# Swapping residues in a nanobody against ribonuclease P protein component 4

The target is ribonuclease P protein component 4 from a Candidatus Bathyarchaeota archaeon.

Target sequence: MGGKLFKEIATEIIRDLLNRAEKIIKEDKDLSLAKRYAKLALDISTKCRIKLSYVSPHIICKKCETIMIPGKTCTIRIRSKRFKHLVITCLVCGRKIRKPVIY

Starting nanobody, numbered sequentially along the chain: EVQLQESGGGLVQAGGSLRLSCAASGSTLPIDIMGWYRQAPGKQREVVAVIHDDGEAEYVDSVKGRFTISRDNAKNTVYLQMNSLKPEDTAVYYCNVIFEDDDDGGEWGKGTLVTVSS

The predicted pose of the binder on its target:
């Protein structure tokens, strides 16, 4: 029954952690620290059953836990084979994240 | 080479339901996205729904709320539950894949015909 308030608090913590991770990356600071913040946000989202895409625009590579910041930790390209989608390539581990753009 | 085999099509009345399945066999590359497509007579093949390996799905607007895509990663199999079918859903339905590191997919299969009568 306290789950709603708990989720609201957890959501704000997740947002703060991801904003801090983004700032670290944009300022060309310690990648390991940015990864720790992103990992903590992921762990909280899992424990509290919060879907990250609902609470934050940030994308995190699930394999290396690096926040995807275009021009810093990832590149983005558009592909349309089969259907239109974005391909976000993690520059840290090489994994691709595909985001459909379908209506 | 990956081979795609669709099944589950048939003739149903408007308002009815069908469940399609498609197995992807022979893949040497990890499959990132599985999807369903359809081609109505005289039209181009179009995407209907896609699903990521973590289960996140996206749908075209015309089928949202009526169709549900799912996948079983252990079997490399994708499903399409089609509810509240309309005559305009009549088409040959195909599945295909997008590989993790490559935008290519398999050769198109034969598809499975879905006919929705009024």
């Amino acid at each position: 029954m306290g789950g709603k308030l708990f989720k609201e608090i957890a959501t704000e913590i997740i947002r703060d952690l991801l904003n801090r991770a983004e700032k670290i990356i944009k300022e060309d600071k310690d990648l390991s620290l940015a990864k720790r913040y992103a990992k903590l946000a992921l762990d909280i989202s899992t424990k509290c059953r919060i879907k990250l895409s609902y609470v934050s625009p940030h994308i995190i590579c699930k394999k290396c836990e690096t926040i995807m910041i275009p021009g810093k930790t990832c590149t983005i390209r558009i592909r349309s084979k089969r259907f239109k989608h974005l391909v976000i390539t993690c520059l840290v581990c090489g994994r691709k994240i595909r985001k459909p753009v379908i209506y | 080479e990956v081979q795609l085999q669709e099944s589950g099509g048939g003739l149903v009345q408007a308002g009815g339901s069908l469940r399609l399945s498609c197995a992807a066999s022979g893949s040497t590359l990890p499959i990132d996205i599985m999807g369903w497509y359809r081609q109505a007579p005289g039209k181009q093949r179009e995407v209907v729904a896609v699903i990521h390996d973590d289960g996140e799905a996206e749908y075209v607007d015309s089928v949202k709320g009526r169709f549900t895509i799912s996948r079983d990663n252990a079997k490399n199999t994708v499903y399409l539950q089609m509810n509240s079918l309309k005559p305009e859903d009549t088409a040959v339905y195909y599945c295909n894949v997008i590989f993790e590191d490559d935008d290519d997919g398999g050769e198109w299969g034969k598809g499975t015909l879905v006919t929705v009568s009024s």

Every structure and binding outcome here comes from prediction, with nothing measured.

## 1. What do E58H and E100Q do to the starting design?

Prediction: The modelled interface improves, and both swaps enter the working design. In CDR2, His58 keeps the glutamate's contact with target Pro100 but lets go of Ile102. In CDR3, Gln100 rests against target Arg95 where Glu100 formed a salt bridge, and its backbone still hydrogen-bonds to target Arg98. These contacts do not readily explain the gain.

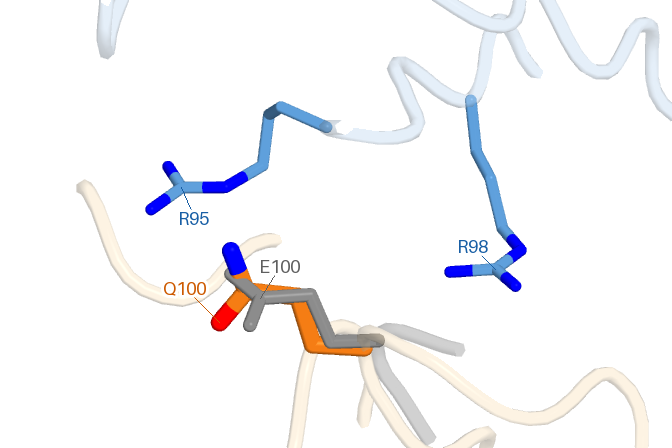
E100Q beside target Arg95 and Arg98, with the old side chain gray, the new one orange and target residues blue. These views use one predicted model apiece and draw its polar contacts as dashes; some don't hold up in repeat predictions, and the text doesn't count them.

## 2. How does the design respond to Y59F and D102N?

Prediction: Both are predicted to be tolerated, but the working design stays as it is. CDR2 position 59 only grazes target Ile102 and Tyr103, with or without its hydroxyl. CDR3 position 102 bonds to target Arg98 through its backbone, which may be why its charge is dispensable.

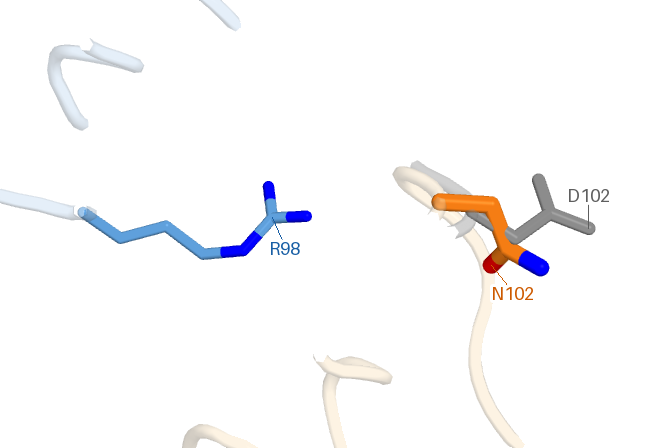
D102N next to target Arg98.

## 3. What happens with F99R and G105D in CDR3?

Prediction: Predicted affinity is about the same, and neither swap is kept. Arg99 preserves the backbone hydrogen bond to target Arg98. Where glycine made little contact, Asp105 leans on target Lys81 and forms a salt bridge with Arg82, while binder Gln100 gains a bond to the target's Lys96 backbone. Losses may offset this: binder Asp104 gives up its bridge to Lys81, and Asp103 its packing against target Arg79.

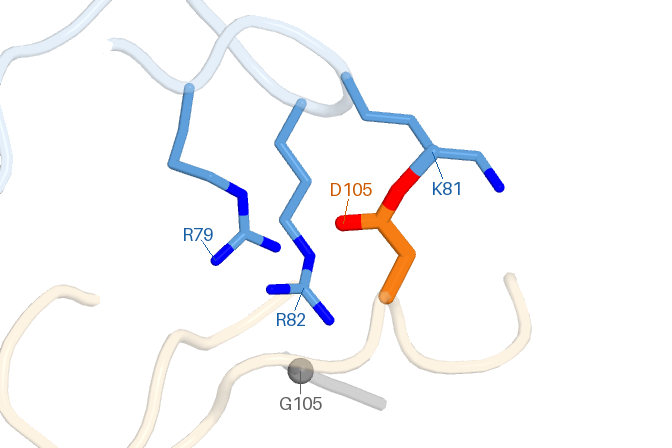
G105D with target Arg79, Lys81 and Arg82, the old binder overlaid on the new pose.

## 4. Where do D32Y and E56V lead?

Prediction: Predicted affinity is far lower, and the nanobody cannot be placed reliably. In the working design, Asp32 in CDR1 forms a salt bridge with target Arg98, while Glu56 in CDR2 only brushes target Lys51. Tyrosine cannot supply that bridge's negative charge, a plausible cause, though the swaps are not separated.

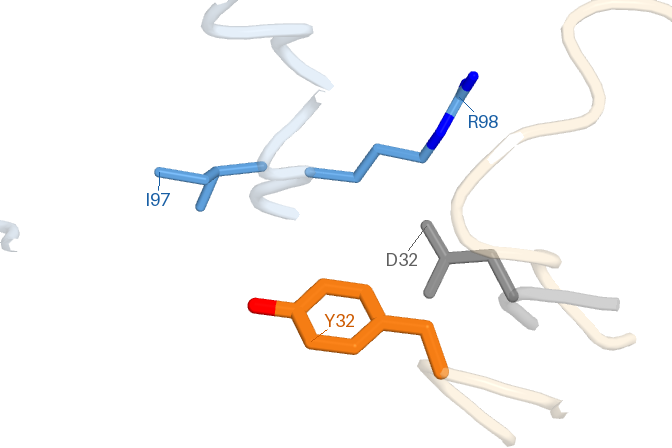
D32Y near target Ile97 and Arg98.

## 5. What is the effect of N96W alone?

Prediction: This swap is expected to hurt badly. Asn96, at the base of CDR3, sits against target Arg82, and with tryptophan there no dependable binding arrangement emerges. The much larger ring probably lacks room where the arginine meets the nanobody.

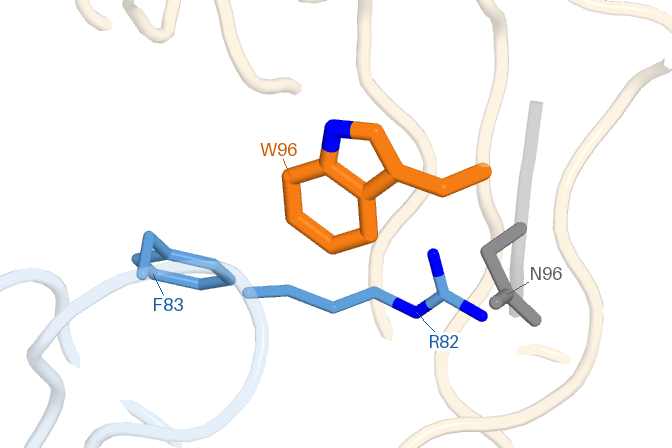
N96W alongside target Arg82 and Phe83.

## 6. How do F99H and G105R fare?

Prediction: Predicted affinity holds roughly steady, so the working design is unchanged. His99 retains the backbone bond to target Arg98, and Arg105, like glycine, hardly meets target Arg82. The rest of CDR3 trades contacts. Gln100 picks up target Lys96, Asp102 exchanges its bond to Arg98 for a salt bridge with Arg82, and Asp103 loses a bridge to target Arg77 and packing against Arg79.

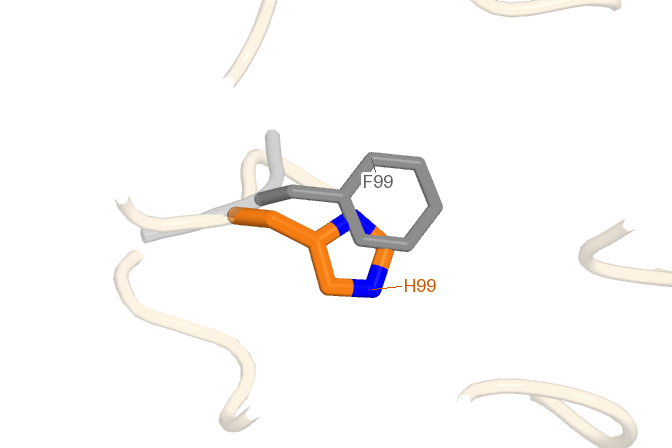
F99H, with no target residue near enough to draw.

## 7. What comes of Q100D with D103W?

Prediction: The modelled interface deteriorates sharply. Asp103 in CDR3 pairs with target Arg77, Arg79 and Arg98, whereas tryptophan finds no lasting partner. Asp100 keeps the backbone bond to Arg98 but loses glutamine's packing against target Arg95. New salt bridges from binder Asp53 to target Lys62 and Arg95 do not compensate. Removing an acid from an arginine cluster is a likely contributor.

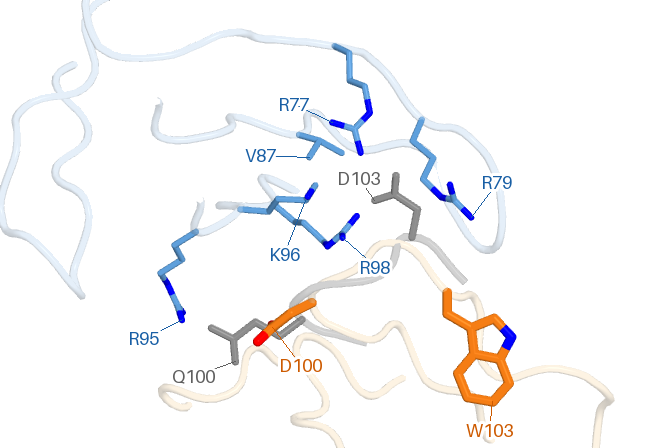
Q100D and D103W among target Arg77, Arg79, Arg95 and Arg98.

## 8. What do D54E and D102W change?

Prediction: Predicted affinity decreases steeply, leaving no trustworthy model of the complex. Asp54 in CDR2 normally forms a salt bridge with target Lys62, and Asp102 in CDR3 makes a backbone bond to target Arg98. Glutamate keeps the charge but adds length, and tryptophan adds bulk. Either could upset the fit.

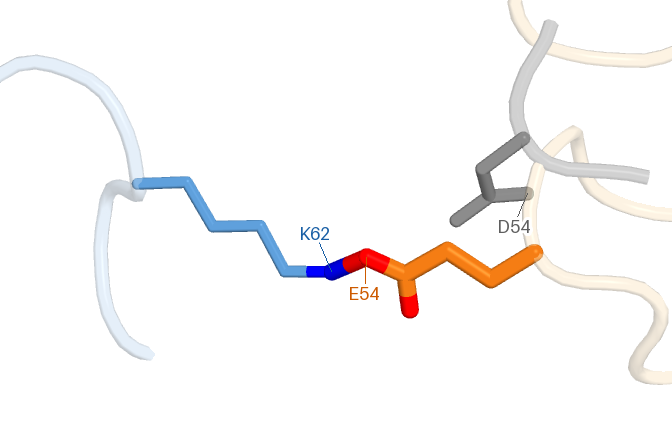
D54E beside target Lys62.

## 9. How does CDR3 take I98N and F99Y?

Prediction: Predicted affinity is lower, and the nanobody docks differently. Binder Ile98 nestles against target Arg82, Phe83 and Arg98, but Asn98 instead hydrogen-bonds to target Lys96 and the Gly94 backbone. Tyr99 loses the backbone bond to Arg98 and only skims Lys96. A nonpolar side chain at binder position 98 may help hold the original orientation.

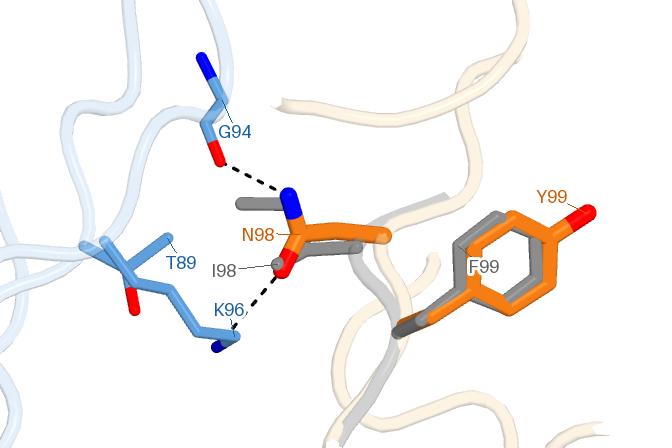
I98N and F99Y with target Thr89, Gly94 and Lys96, the old binder overlaid on the new pose.

## 10. What does D32R do by itself?

Prediction: The swap is predicted to be severely damaging, and no reliable complex forms in the model. It replaces the acidic CDR1 partner of target Arg98 with a like charge. Together with trial 4, this suggests that the Asp32 salt bridge is an anchor.

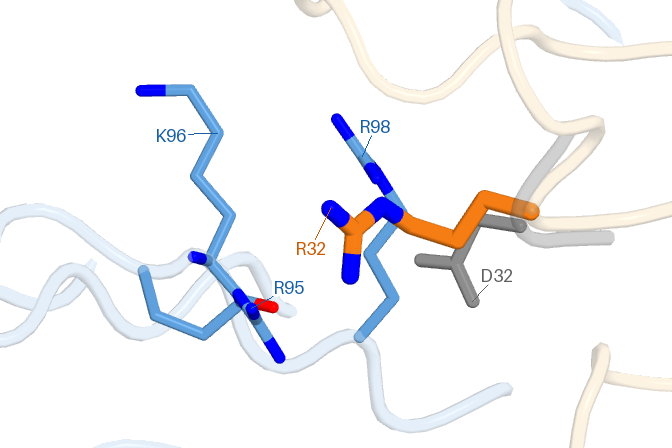
D32R near target Arg95, Lys96 and Arg98, the variant overlaid on the earlier pose.

## 11. What follows from H52Y and G105R?

Prediction: Predicted affinity decreases. In CDR2, Tyr52 keeps histidine's contact with target Pro100, adding packing against target Arg98 and a bond to its backbone. In CDR3, the Arg105 backbone now bonds to target Arg82. However, binder Val50 loses Pro100 and binder Asp102 loses Arg98. G105R is tolerated in trial 6, so suspicion falls on the larger ring at 52, though it is never tested alone.

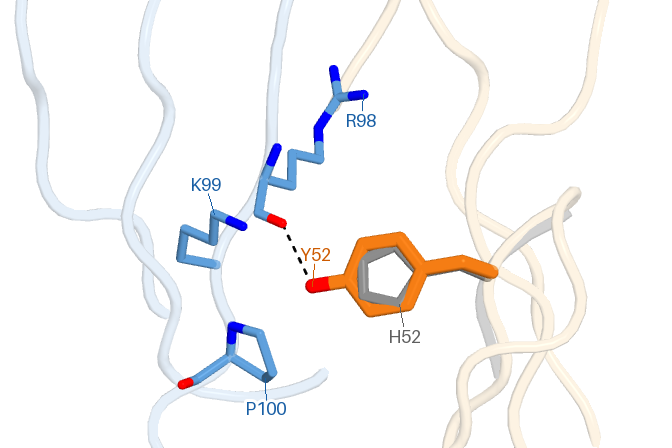
H52Y with target Arg98, Lys99 and Pro100.

## 12. How do I98L and F99L compare with the working design?

Prediction: The pair is expected to hurt. In CDR3, Leu98 still meets target Arg82, Phe83 and Arg98, and Leu99 keeps the backbone bond to Arg98. Binder Asp101 even gains a bond to the target's Lys96 backbone. The contacts leave the decline unexplained, although side-chain shape may matter.

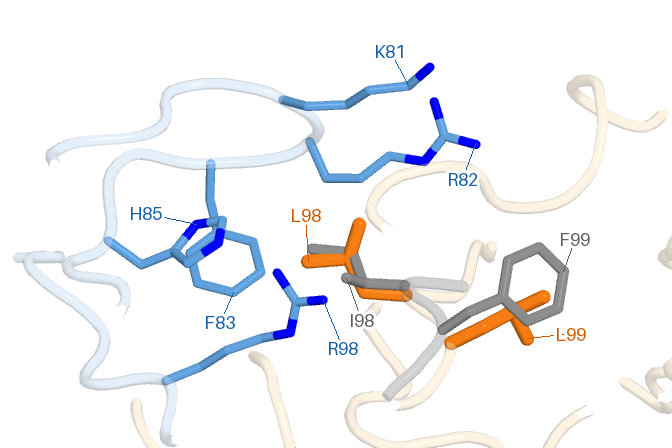
I98L and F99L facing target Arg82, Phe83 and Arg98.

## 13. What happens with G105N and G106Y?

Prediction: Predicted affinity is much lower, with no convincing placement on the target. In the working design's CDR3, Gly105 lightly touches target Arg82, and the Gly106 backbone hydrogen-bonds to it. Position 105 accepts larger residues in trials 3 and 6, so Gly106 may be the one whose small size and flexibility the loop needs.

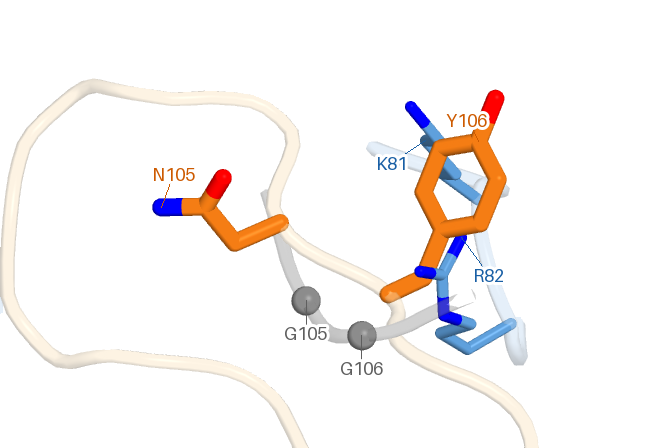
G105N and G106Y near target Lys81 and Arg82, the variant overlaid on the earlier pose.

## 14. Where do F99I and D104E take the design?

Prediction: The modelled interface deteriorates. Glu104 preserves aspartate's salt bridge with target Lys81, but Ile99 loses the backbone bond to target Arg98 and scarcely reaches it. Isoleucine branches close to the backbone and might shift CDR3, though the longer acid could also contribute.

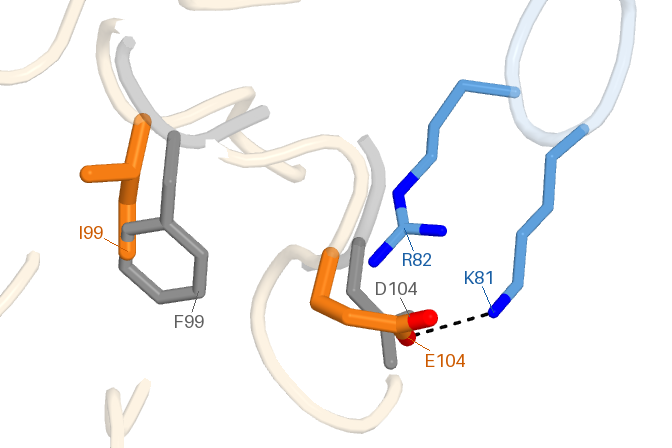
D104E and F99I, shown with target Lys81 and Arg82.

## 15. What is the effect of D101Q alone?

Prediction: Predicted affinity increases, and the swap joins the working design. In CDR3, Asp101 grazes target Lys96, and Gln101 makes similarly faint contact with target Gly94, Arg95, Lys96 and Arg98. Binder Gln100 gains a bond to the Lys96 backbone, while binder Val60 and Asp103 lose target Ile102 and Arg77, respectively. The neutral amide may help the loop settle, but the same new bond appears without benefit in trials 3 and 6, so it is at most a partial explanation.

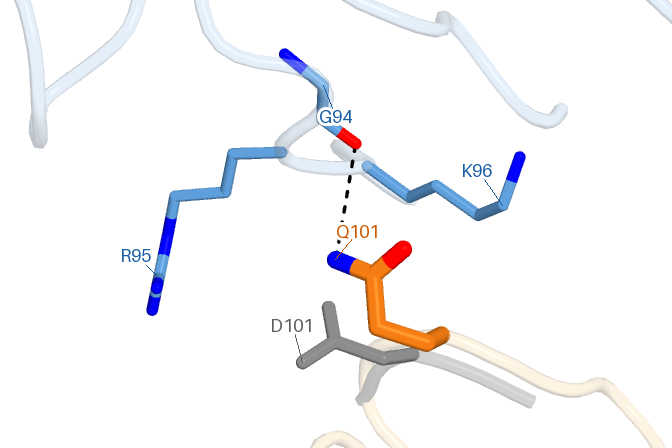
D101Q beside target Gly94, Arg95 and Lys96.

## 16. How does the design respond to D54I and D104R?

Prediction: The pair is predicted to be highly damaging. Asp54 in CDR2 forms a salt bridge with target Lys62, and Asp104 in CDR3 bridges to target Lys81 and Arg82. All of these vanish: Ile54 merely brushes target Arg77, and Arg104 has no stable contact. Binder His52, Ile98 and Gln100 also lose contacts, suggesting that the charge pairs help seat the wider interface.

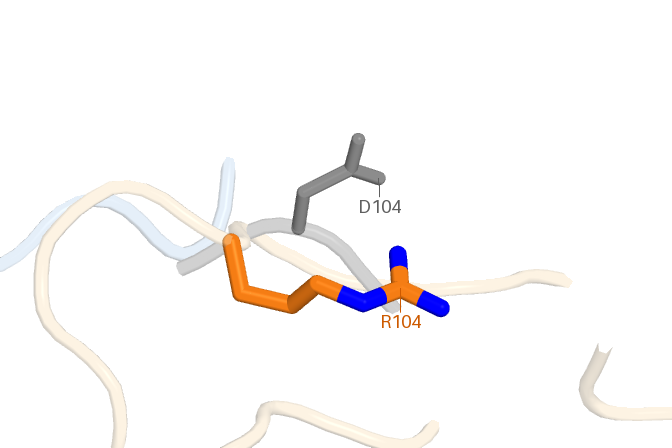
D104R, with the old binder overlaid on the new pose and no target residue close enough to show.

## 17. What do F99M and D103S do together?

Prediction: Predicted affinity is lower. In CDR3, Met99 maintains the backbone bond to target Arg98, but Ser103 replaces neither of aspartate's salt bridges to target Arg79 and Arg98. Binder Asp104 also loses its bridge to target Arg82. As in trial 7, the missing charge at 103 is a plausible cause.

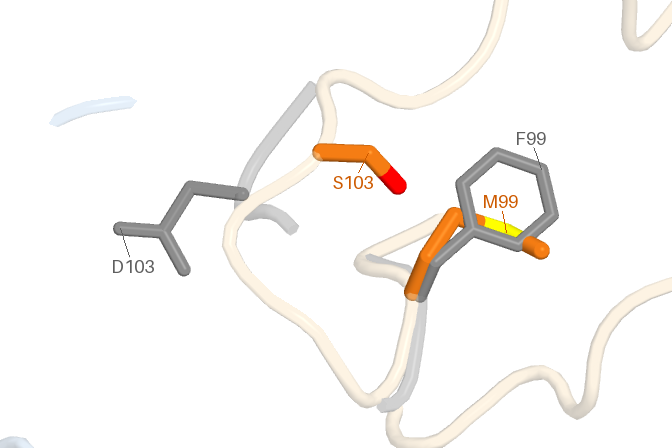
D103S and F99M, with the old binder overlaid on the new pose and no target residue in drawing range.

## 18. What does H58R change?

Prediction: This CDR2 swap is expected to hurt. Arg58 lies against target Pro100 just as histidine does. Elsewhere, binder His52 gains a bond to the target's Arg98 backbone and binder Asp103 a bridge to target Arg77, while binder Asp104 loses its bridge to target Arg82. These changes give no clear explanation, though extra positive charge here may suit such a basic target poorly.

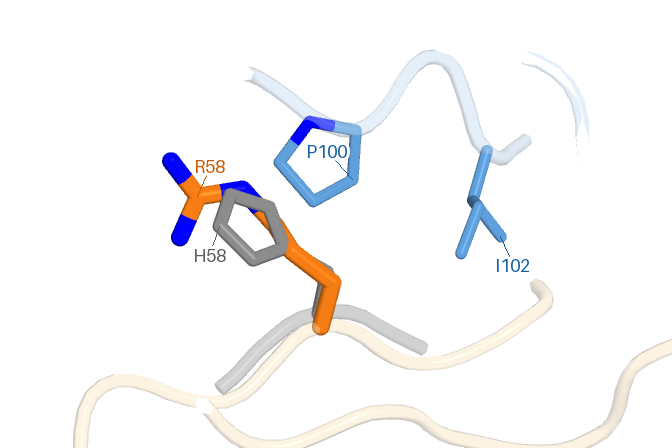
H58R next to target Pro100 and Ile102.

## What this target wants from a binder

The best design overall comes from trial 15 and carries E58H, E100Q and D101Q. Its predicted affinity is far higher than the starting design's, and its interface is modelled with moderate confidence.

Final sequence: EVQLQESGGGLVQAGGSLRLSCAASGSTLPIDIMGWYRQAPGKQREVVAVIHDDGEAHYVDSVKGRFTISRDNAKNTVYLQMNSLKPEDTAVYYCNVIFQQDDDGGEWGKGTLVTVSS

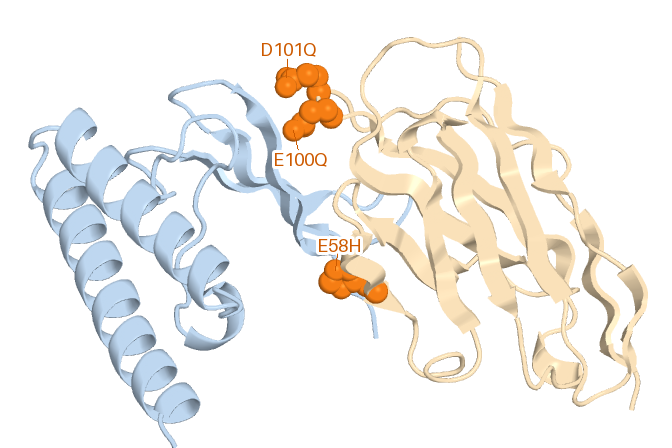
The whole final complex, with the target pale blue, the binder pale orange and side chains that differ from the start as orange spheres.

The predictions favor well-placed acids against this lysine- and arginine-rich surface. Binder Asp32 pairs with target Arg98, Asp53 with Arg95, Asp54 with Lys62, Asp103 with Arg79 and Arg98, and Asp104 with Lys81 and Arg82. Acid is not preferred everywhere, however: the models favor glutamine at 101, and histidine at 58 together with glutamine at 100.

Close packing complements the charges. Binder Tyr37, Asn96, Ile98 and Trp108 surround target Arg82, which also bonds to the binder's Gly106 backbone. Binder Ile33, Val47, Val50 and Val60, never swapped here, cover the nonpolar target residues Phe83, Pro100, Ile102 and Tyr103.

The predictions argue most directly against arginine at binder positions 32 and 58 and tryptophan at 96. Paired swaps suggest also keeping His52, Ile98, Gly106 and the aspartates at 54, 103 and 104. Positions 59, 99, 102 and 105, which touch the target lightly or through the backbone, tolerate some swaps but show no predicted gain from them.